The target was protease synthase and sporulation negative regulatory protein PAI 1, from Lactobacillales. Its binding site spread across helices, strands and loops, and mixed aromatic and aliphatic side chains with charged ones, most of them acidic.

Target sequence: MSIEKVTSKQLKALQTISIQTFTDTFGADNSEQDLADYLESAYSDTQLSSEIANPNSAFYFIKYNGNIAGYLKLNSNDAQTENPNPDSMEVERIYILPTFKRLGLGTQLIEYAIKMAQEAHKAHIWLGVWEHNTAALAFYTKLGFKQIGGHIFQLGDDAQRDLIMQKDLNLH

Starting minibinder, 82 residues: MSGRYFVDLKIRVLEKYYEKIKDENPELADKIERLLRWLYRRREFMADPFAIDGQGGYDLHRMFMELYAEIRDFVDRVIRPR

A model of the two together, with the target as the first chain:
């Protein structure tokens, strides 16, 4: 098992796993054109190259027995998806491919993210969590993350809240 | 962060409107059904504690808001309250 930073030479590998995040179980009954149009925009060579080149974002692969098993995207400063804070690092993407689940690789990716935030001298690391993901809430709480807020999305009479979890990093 | 994790709300809203629309506008009902299949899979994806995908969440939110606008236009102009 190893974790390595993604470079521009690995653009196609990054594109493949990003697309795999959406397509493992889509089936042939989706409109192939609608899906192709979405994937061409969201995971285009141009889009991913731009993200790899951004000094405020970084991608990492986790490998298991020589196979890419998952990936991680970390954002800092203006690359953060909301309210950029120079003292924070965001975990924007973390994903383990289904065939590599239950091997502890997700835990290793998030521990690596915490290490990267500490090495970058960040005061905080944060991520968003679906409010009903009780397993994630329990897991991140055990790692020292705390719920610090969230957002309410209201649409007519329907409302839902998301959660923001943040770990304060020891700077002493 | 607004919008990217509200999978339950999106599902509830689309299921409700599918029932109102399926006999009146089959083409729009098909669009609803396709996005519902993606949202059900997204909900399963999000139940994994190691599945964080903020960009995917925003992309699905944008698709939902575009479809919701189309639904609202049809319902407001064509379907009467019961």
């Amino acid at each position: 098992m190893s974790i390595e930073k993604v470079t521009s030479k690995q653009l196609k590998a990054l594109q493949t796993i990003s697309i795999q995040t959406f397509t493992d179980t889509f089936g042939a009954d989706n409109s192939e054109q609608d899906l192709a149009d979405y994937l061409e925009s969201a995971y285009s060579d141009t889009q991913l190259s731009s993200e790899i080149a951004n000094p405020n974002s970084a991608f990492y692969f986790i490998k298991y027995n020589g196979n890419i098993a998952g990936y991680l995207k970390l954002n800092s400063n203006d690359a953060q998806t909301e309210n950029p804070n120079p003292d924070s690092m965001e975990v924007e993407r973390i994903y383990i491919l289904p065939t590599f689940k239950r091997l502890g690789l997700g835990t290793q990716l998030i521990e690596y993210a915490i290490k990267m935030a500490q090495e970058a001298h960040k005061a905080h690391i944060w991520l968003g969590v679906w409010e009903h993901n009780t397993a994630a809430l329990a897991f991140y709480t055990k790692l020292g993350f705390k719920q610090i807020g969230g957002h309410i999305f209201q649409l007519g009479d329907d409302a839902q809240r998301d959660l923001i979890m943040q770990k304060d990093l020891n700077l002493h | 962060m607004s919008g990217r994790y509200f999978v339950d709300l999106k599902i509830r809203v689309l299921e409700k409107y599918y029932e109102k629309i399926k006999d009146e506008n089959p083409e729009l009902a098909d669009k609803i059904e396709r996005l519902l299949r993606w949202l059900y899979r997204r909900r399963e994806f999000m139940a994994d504690p190691f599945a964080i995908d903020g960009q995917g969440g925003y992309d699905l939110h944008r698709m939902f808001m575009e479809l919701y606008a189309e639904i609202r236009d049809f319902v407001d102009r064509v379907i009467r309250p019961r």

All structures and outcomes here were computed by a model rather than measured. Each trial made one or two swaps in the running best, which at first was the starting design.

## Trial 1: Position 12

With isoleucine in place of Arg12, in the binder's first helix, predicted binding was weaker. The arginine had formed a salt bridge with target Asp158 and a hydrogen bond to the backbone of Ala159. Isoleucine can make neither, which probably explained the result, although the model could not place the variant reliably. Arg12 stayed.

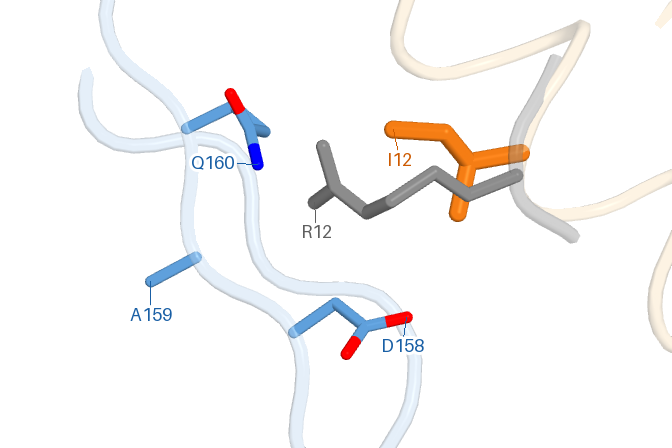
Isoleucine (orange) in place of binder Arg12 (gray), with target Asp158, Ala159 and Gln160 (blue). These views use one predicted model apiece and draw its polar contacts as dashes; the description keeps to bonds found in a majority of the models.

## Trial 2: Position 37

Methionine in place of Arg37, in the second helix, was predicted to bind worse. The arginine had only grazed target Asp29, and the variant had no dependable pose. Lost attraction to that acidic residue may have mattered, but so faint a contact explained little. The swap was dropped.

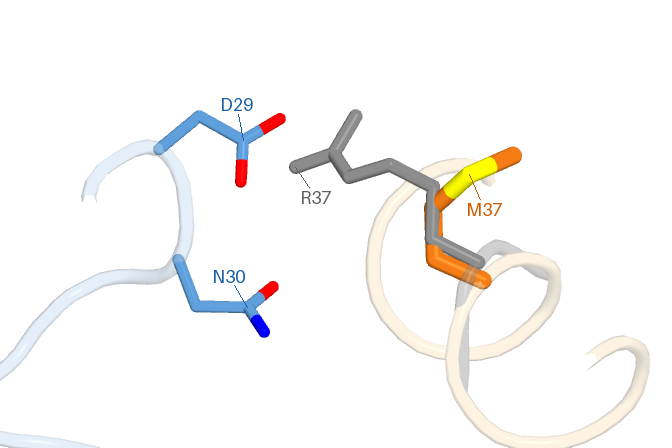
Methionine in place of Arg37, laid onto the earlier design's pose, near target Asp29 and Asn30.

## Trial 3: Position 6

Histidine in place of Phe6, in the binder's opening loop, left computed binding about the same. The phenylalanine had rested against target His151, Phe153, Gln160, Arg161 and Asp162. Histidine kept all but His151 and added hydrogen bonds to Asp162 and the Gln160 backbone, while binder Tyr5 lost one to target Gly128. Gains and losses apparently balanced, and Phe6 was retained.

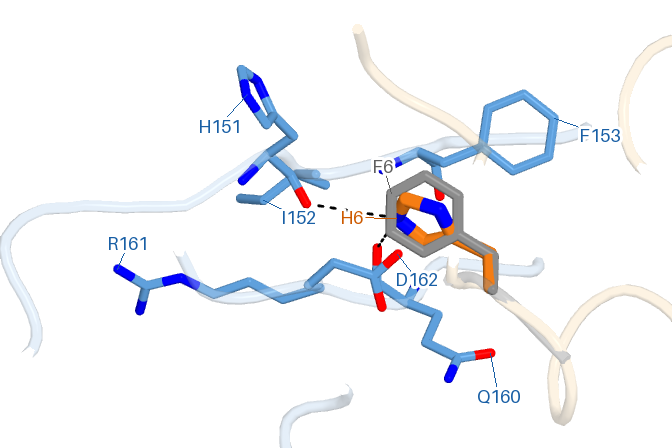
Histidine in place of Phe6, among target His151, Phe153, Gln160, Arg161 and Asp162.

## Trial 4: Position 58

Arginine in place of Tyr58, in the third helix, made the design more likely to bind, by the model. The tyrosine had made no lasting contact, whereas arginine lay against target Thr81 and formed a salt bridge with Glu92. A long, positive side chain seemed to suit this acidic neighborhood. The variant became the running best.

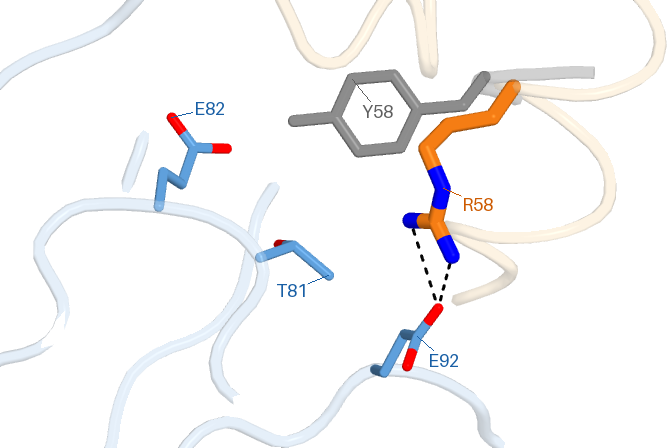
Arginine in place of Tyr58, with target Thr81, Glu82 and Glu92.

## Trial 5: Positions 6 and 53

With glutamate in place of Phe6 and tyrosine in place of Asp53, computed binding went down sharply. The model found no convincing arrangement for the complex. Glutamate removed a well-packed ring and would have put a negative charge near target Asp162. Tyrosine added bulk to the loop before the third helix, where the aspartate had brushed target Glu92 and Arg93. Either swap could have been responsible, and neither was kept.

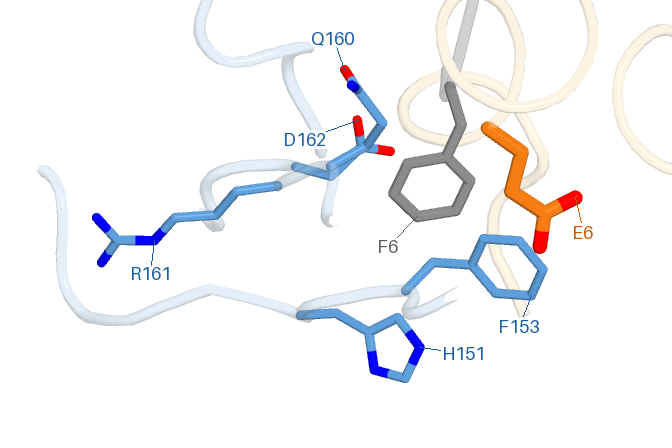
Glutamate in place of Phe6, with target His151, Phe153, Gln160, Arg161 and Asp162.

## Trial 6: Position 16

Asparagine in place of Lys16, in the first helix, left the design less likely to bind, by the model. Like binder Arg12 one turn away, the lysine had formed a salt bridge with target Asp158. The variant's pose was uncertain, but a short, neutral amide presumably could not replace that charge pairing. Lys16 remained.

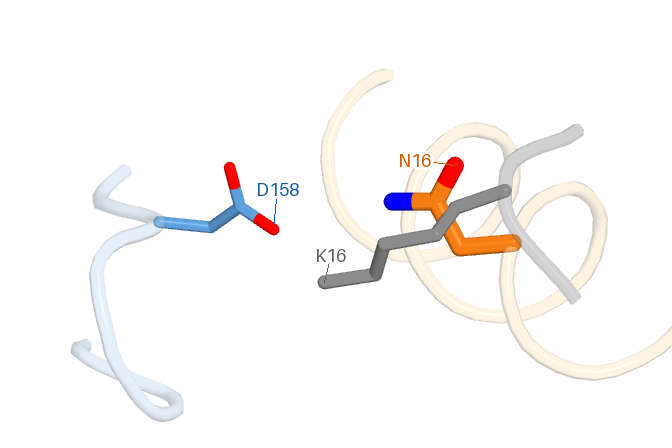
Asparagine in place of Lys16, with target Asp158.

## Trial 7: Position 54

Predicted binding hardly changed with serine in place of Gly54, at the start of the third helix. Both residues made the same backbone-to-backbone hydrogen bond with target Glu92, and the hydroxyl found no partner on the target. Elsewhere, binder Ser2 gained contact with target His151, while binder Val7 and Asp8 lost interactions with target Trp130. The swap was not carried forward.

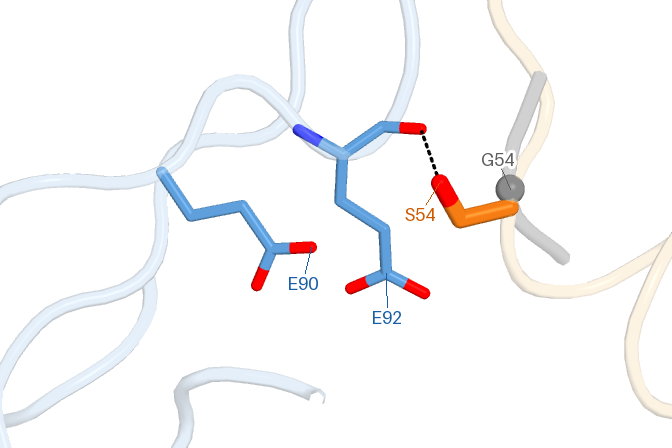
Serine in place of Gly54, beside target Glu90 and Glu92.

## Trial 8: Position 68

The design with isoleucine in place of Tyr68, in the third helix, was predicted to bind better. Both side chains touched target Leu155, so the contacts gave no clear reason. A compact aliphatic group may have fitted the leucine more comfortably. Farther off, binder Gln55 regained a backbone hydrogen bond to target Glu92, though the first helix shed some contacts. Ile68 joined Arg58 in the running best.

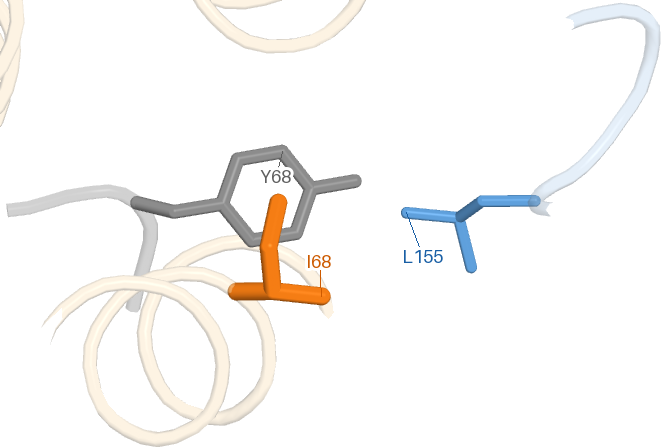
Isoleucine in place of Tyr68, beside target Leu155.

## Trial 9: Positions 42 and 56

Computed binding went up with phenylalanine in place of both Arg42 and Gly56. In the second helix, Phe42 leaned on target Phe26, as the arginine had. In the third, Phe56 reached target Phe22, Phe26 and Tyr38, where glycine had scarcely met Tyr38. The rings plausibly buried more of this aromatic patch, though the trial could not separate their contributions. Both were carried forward.

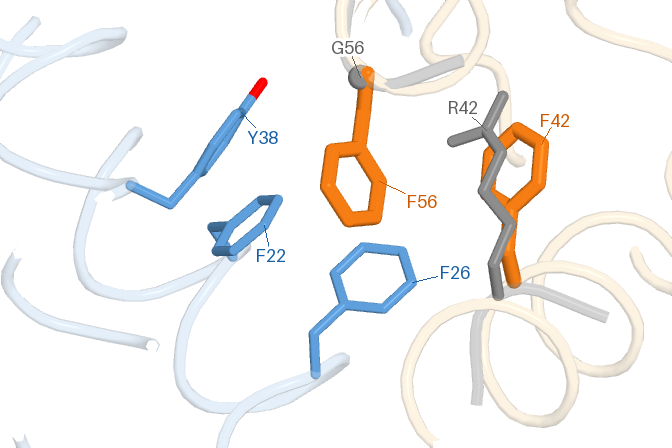
Phenylalanine in place of both Gly56 and Arg42, with target Phe22, Phe26 and Tyr38.

## Trial 10: Positions 1 and 8

Leucine in place of Met1, together with tryptophan in place of Asp8, gave weaker predicted binding. At the binder's tip, leucine kept the methionine's contact with target His151 but lost Glu82 and Ile164. In the first helix, tryptophan still lay against target Trp130 but lacked the aspartate's side-chain hydrogen bonds to Trp130 and Gln160. Binder Arg43 and Met46 also came away from Trp130, perhaps crowded by the large ring. Neither swap was tested alone, and both were dropped.

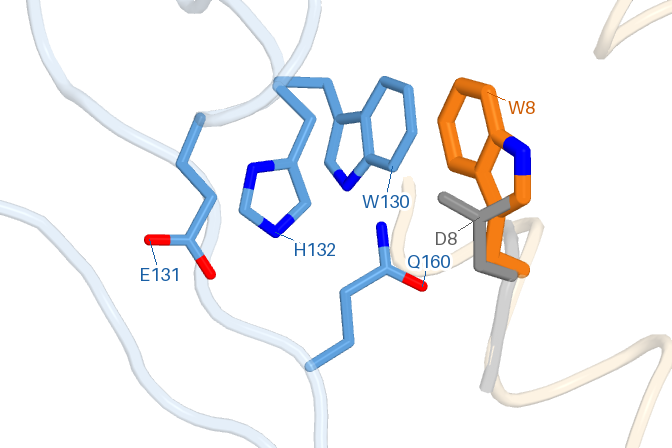
Tryptophan in place of Asp8, with target Trp130, Glu131, His132 and Gln160.

## Trial 11: Position 54

With alanine in place of Gly54, predicted binding was stronger. The backbone hydrogen bond to target Glu92 persisted, and the alanine also nestled against that residue. Alanine favors helices more than glycine or serine does and has no hydroxyl to satisfy, which may explain why it helped where serine, in an earlier background, had not. Ala54 entered the running best.

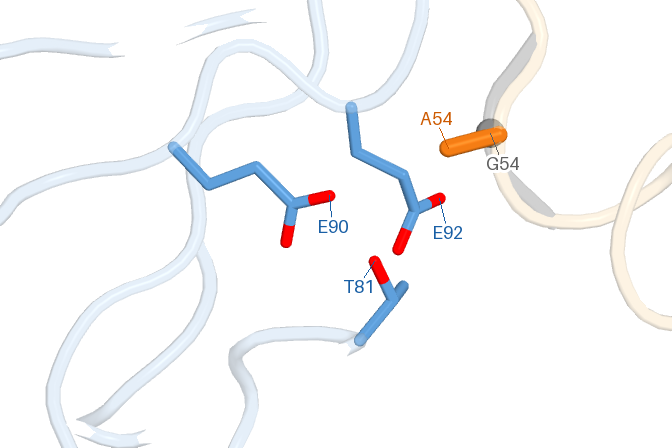
Alanine in place of Gly54, with target Thr81, Glu90 and Glu92.

## Trial 12: Position 43

Alanine in place of Arg43, in the second helix, was predicted to bind about as well. The arginine had lain against target Trp130, which alanine could hardly reach. That contact seemed dispensable, perhaps because other binder residues also covered the ring. The running best was unchanged.

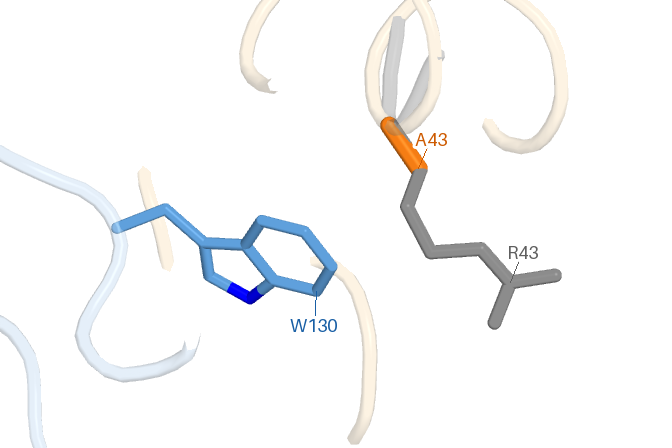
Alanine in place of Arg43, near target Trp130.

## Trial 13: Position 46

Computed binding stayed roughly level with valine in place of Met46, late in the second helix. Valine preserved both the packing against target Trp130 and the backbone hydrogen bond to Asn133, so a smaller hydrophobic side chain apparently sufficed. The running best kept Met46.

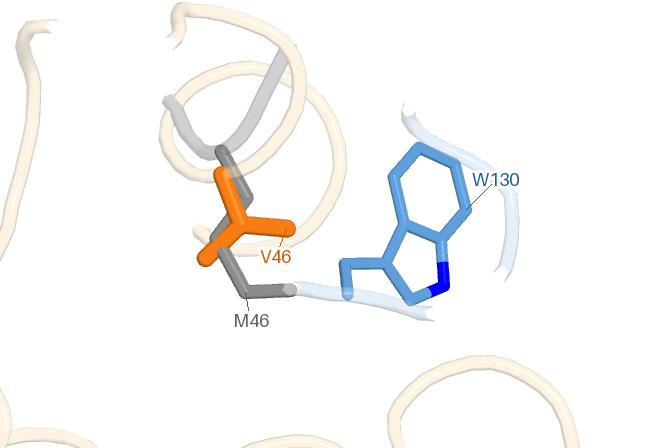
Valine in place of Met46, beside target Trp130.

## Trial 14: Position 8

Leucine in place of Asp8 left the design about as likely to bind, by the model. It kept the contact with target Trp130 and the backbone hydrogen bond to Gln160. The side-chain hydrogen bonds to both disappeared, but so did a negative charge close to target Glu131, and these effects may have cancelled. This suggested that the loss of those bonds alone did not explain trial 10. Asp8 stayed.

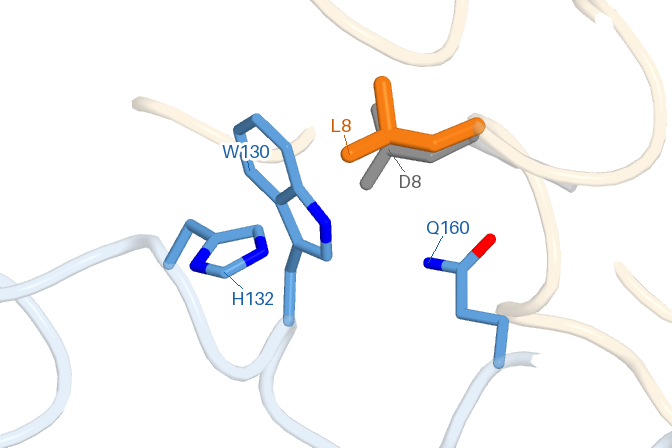
Leucine in place of Asp8, with target Trp130, His132 and Gln160.

## Trial 15: Position 50

Methionine in place of Phe50, in the loop between the second and third helices, made little difference to predicted binding. Each side chain settled against target Gly106, Thr107, Ile110 and Phe139, suggesting that this pocket accepted hydrophobic bulk with or without a ring. Nearby, binder Asp48 lost its salt bridge to target Lys101. The swap was not adopted.

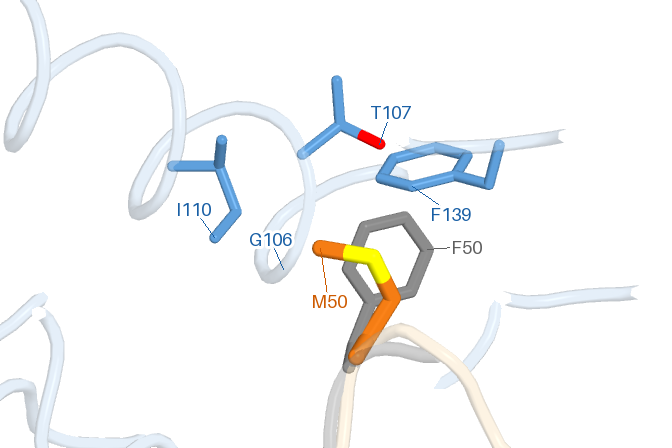
Methionine in place of Phe50, with target Gly106, Thr107, Ile110 and Phe139.

## Trial 16: Position 53

Arginine in place of Asp53, in the same loop, was predicted to bind far worse. In the running best, the aspartate by now formed a salt bridge with target Arg93 and a hydrogen bond with Tyr95. Arginine lost both, although it touched target Thr21 and Tyr95 and bonded to the Ile94 backbone. A larger, positive side chain probably sat poorly beside Arg93. Asp53 was retained, and its removal may also have contributed in trial 5.

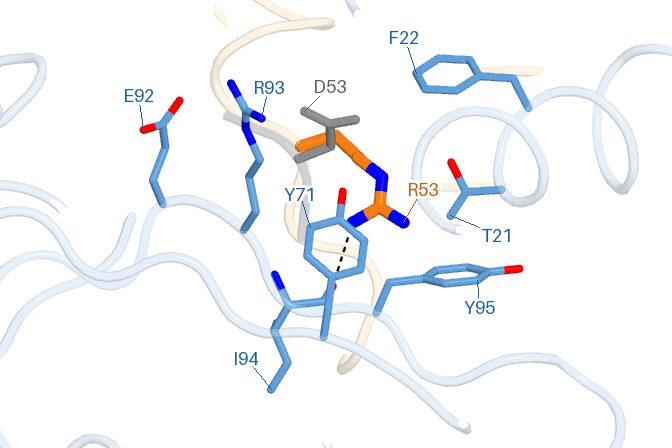
Arginine in place of Asp53, with target residues including Thr21, Arg93, Ile94 and Tyr95.

## Trial 17: Position 42

With asparagine in place of Phe42, computed binding went down steeply. The phenylalanine had rested on target Phe26, and the variant could not be positioned with confidence. Arginine had also reached that ring, presumably with its long side chain, whereas asparagine was probably too short and polar to cover it. The swap was rejected.

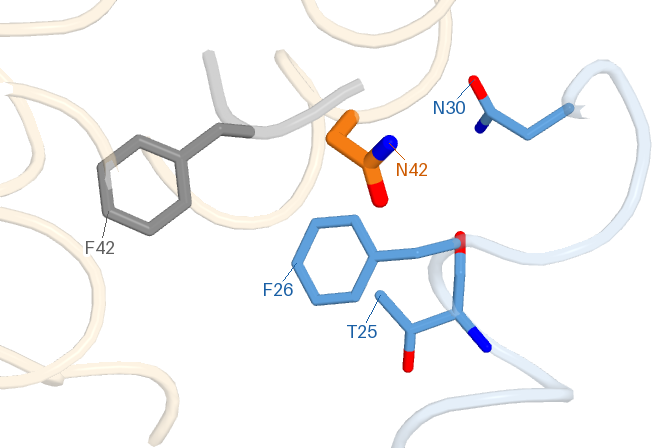
Asparagine in place of Phe42, laid onto the earlier design's pose, with target Thr25, Phe26 and Asn30.

## The final design

The overall best was the design from trial 11, carrying Phe42, Ala54, Phe56, Arg58 and Ile68. It was predicted to bind far better than the start, and its interface was modelled with confidence.

Final sequence: MSGRYFVDLKIRVLEKYYEKIKDENPELADKIERLLRWLYRFREFMADPFAIDAQFGRDLHRMFMELIAEIRDFVDRVIRPR

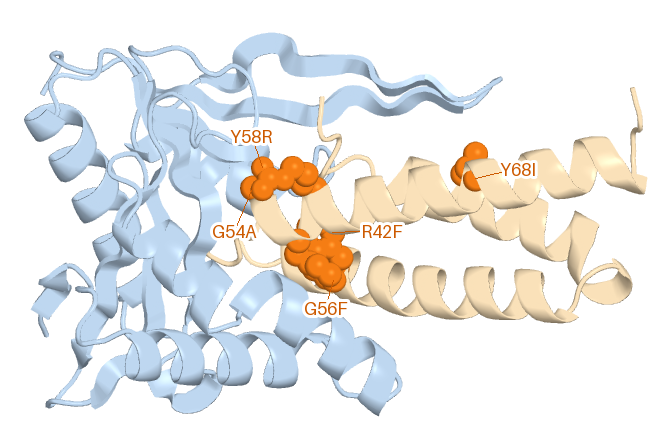
The final complex, with the target in pale blue, the binder in pale orange and side chains that differ from the start as orange spheres.

## What the predictions favored

The predictions favored nonpolar cover for the target's Phe22, Phe26 and Tyr38, supplied by binder Phe42 and Phe56 alongside Trp38 and Phe45. They also preferred isoleucine to tyrosine at binder position 68, against target Leu155, and alanine to glycine at position 54, against Glu92.

Charge was favored where it complemented the target: binder Arg12 and Lys16 at Asp158, binder Asp53 at Arg93, and binder Arg37 near Asp29. Arginine also suited position 58, near target Thr81 and Glu92, although its salt bridge came and went and was absent from the final model.

Other binder positions allowed some choice, accepting phenylalanine or histidine at 6, aspartate or leucine at 8, arginine or alanine at 43, methionine or valine at 46, and phenylalanine or methionine at 50. By the model, the swaps to avoid were above all a short polar residue at 42 and a large positive one at 53, followed by loss of the positive side chains at 12, 16 and 37. Glutamate at 6 with tyrosine at 53 was strongly disfavored, and leucine at 1 with tryptophan at 8 less so, but each was judged only as a pair.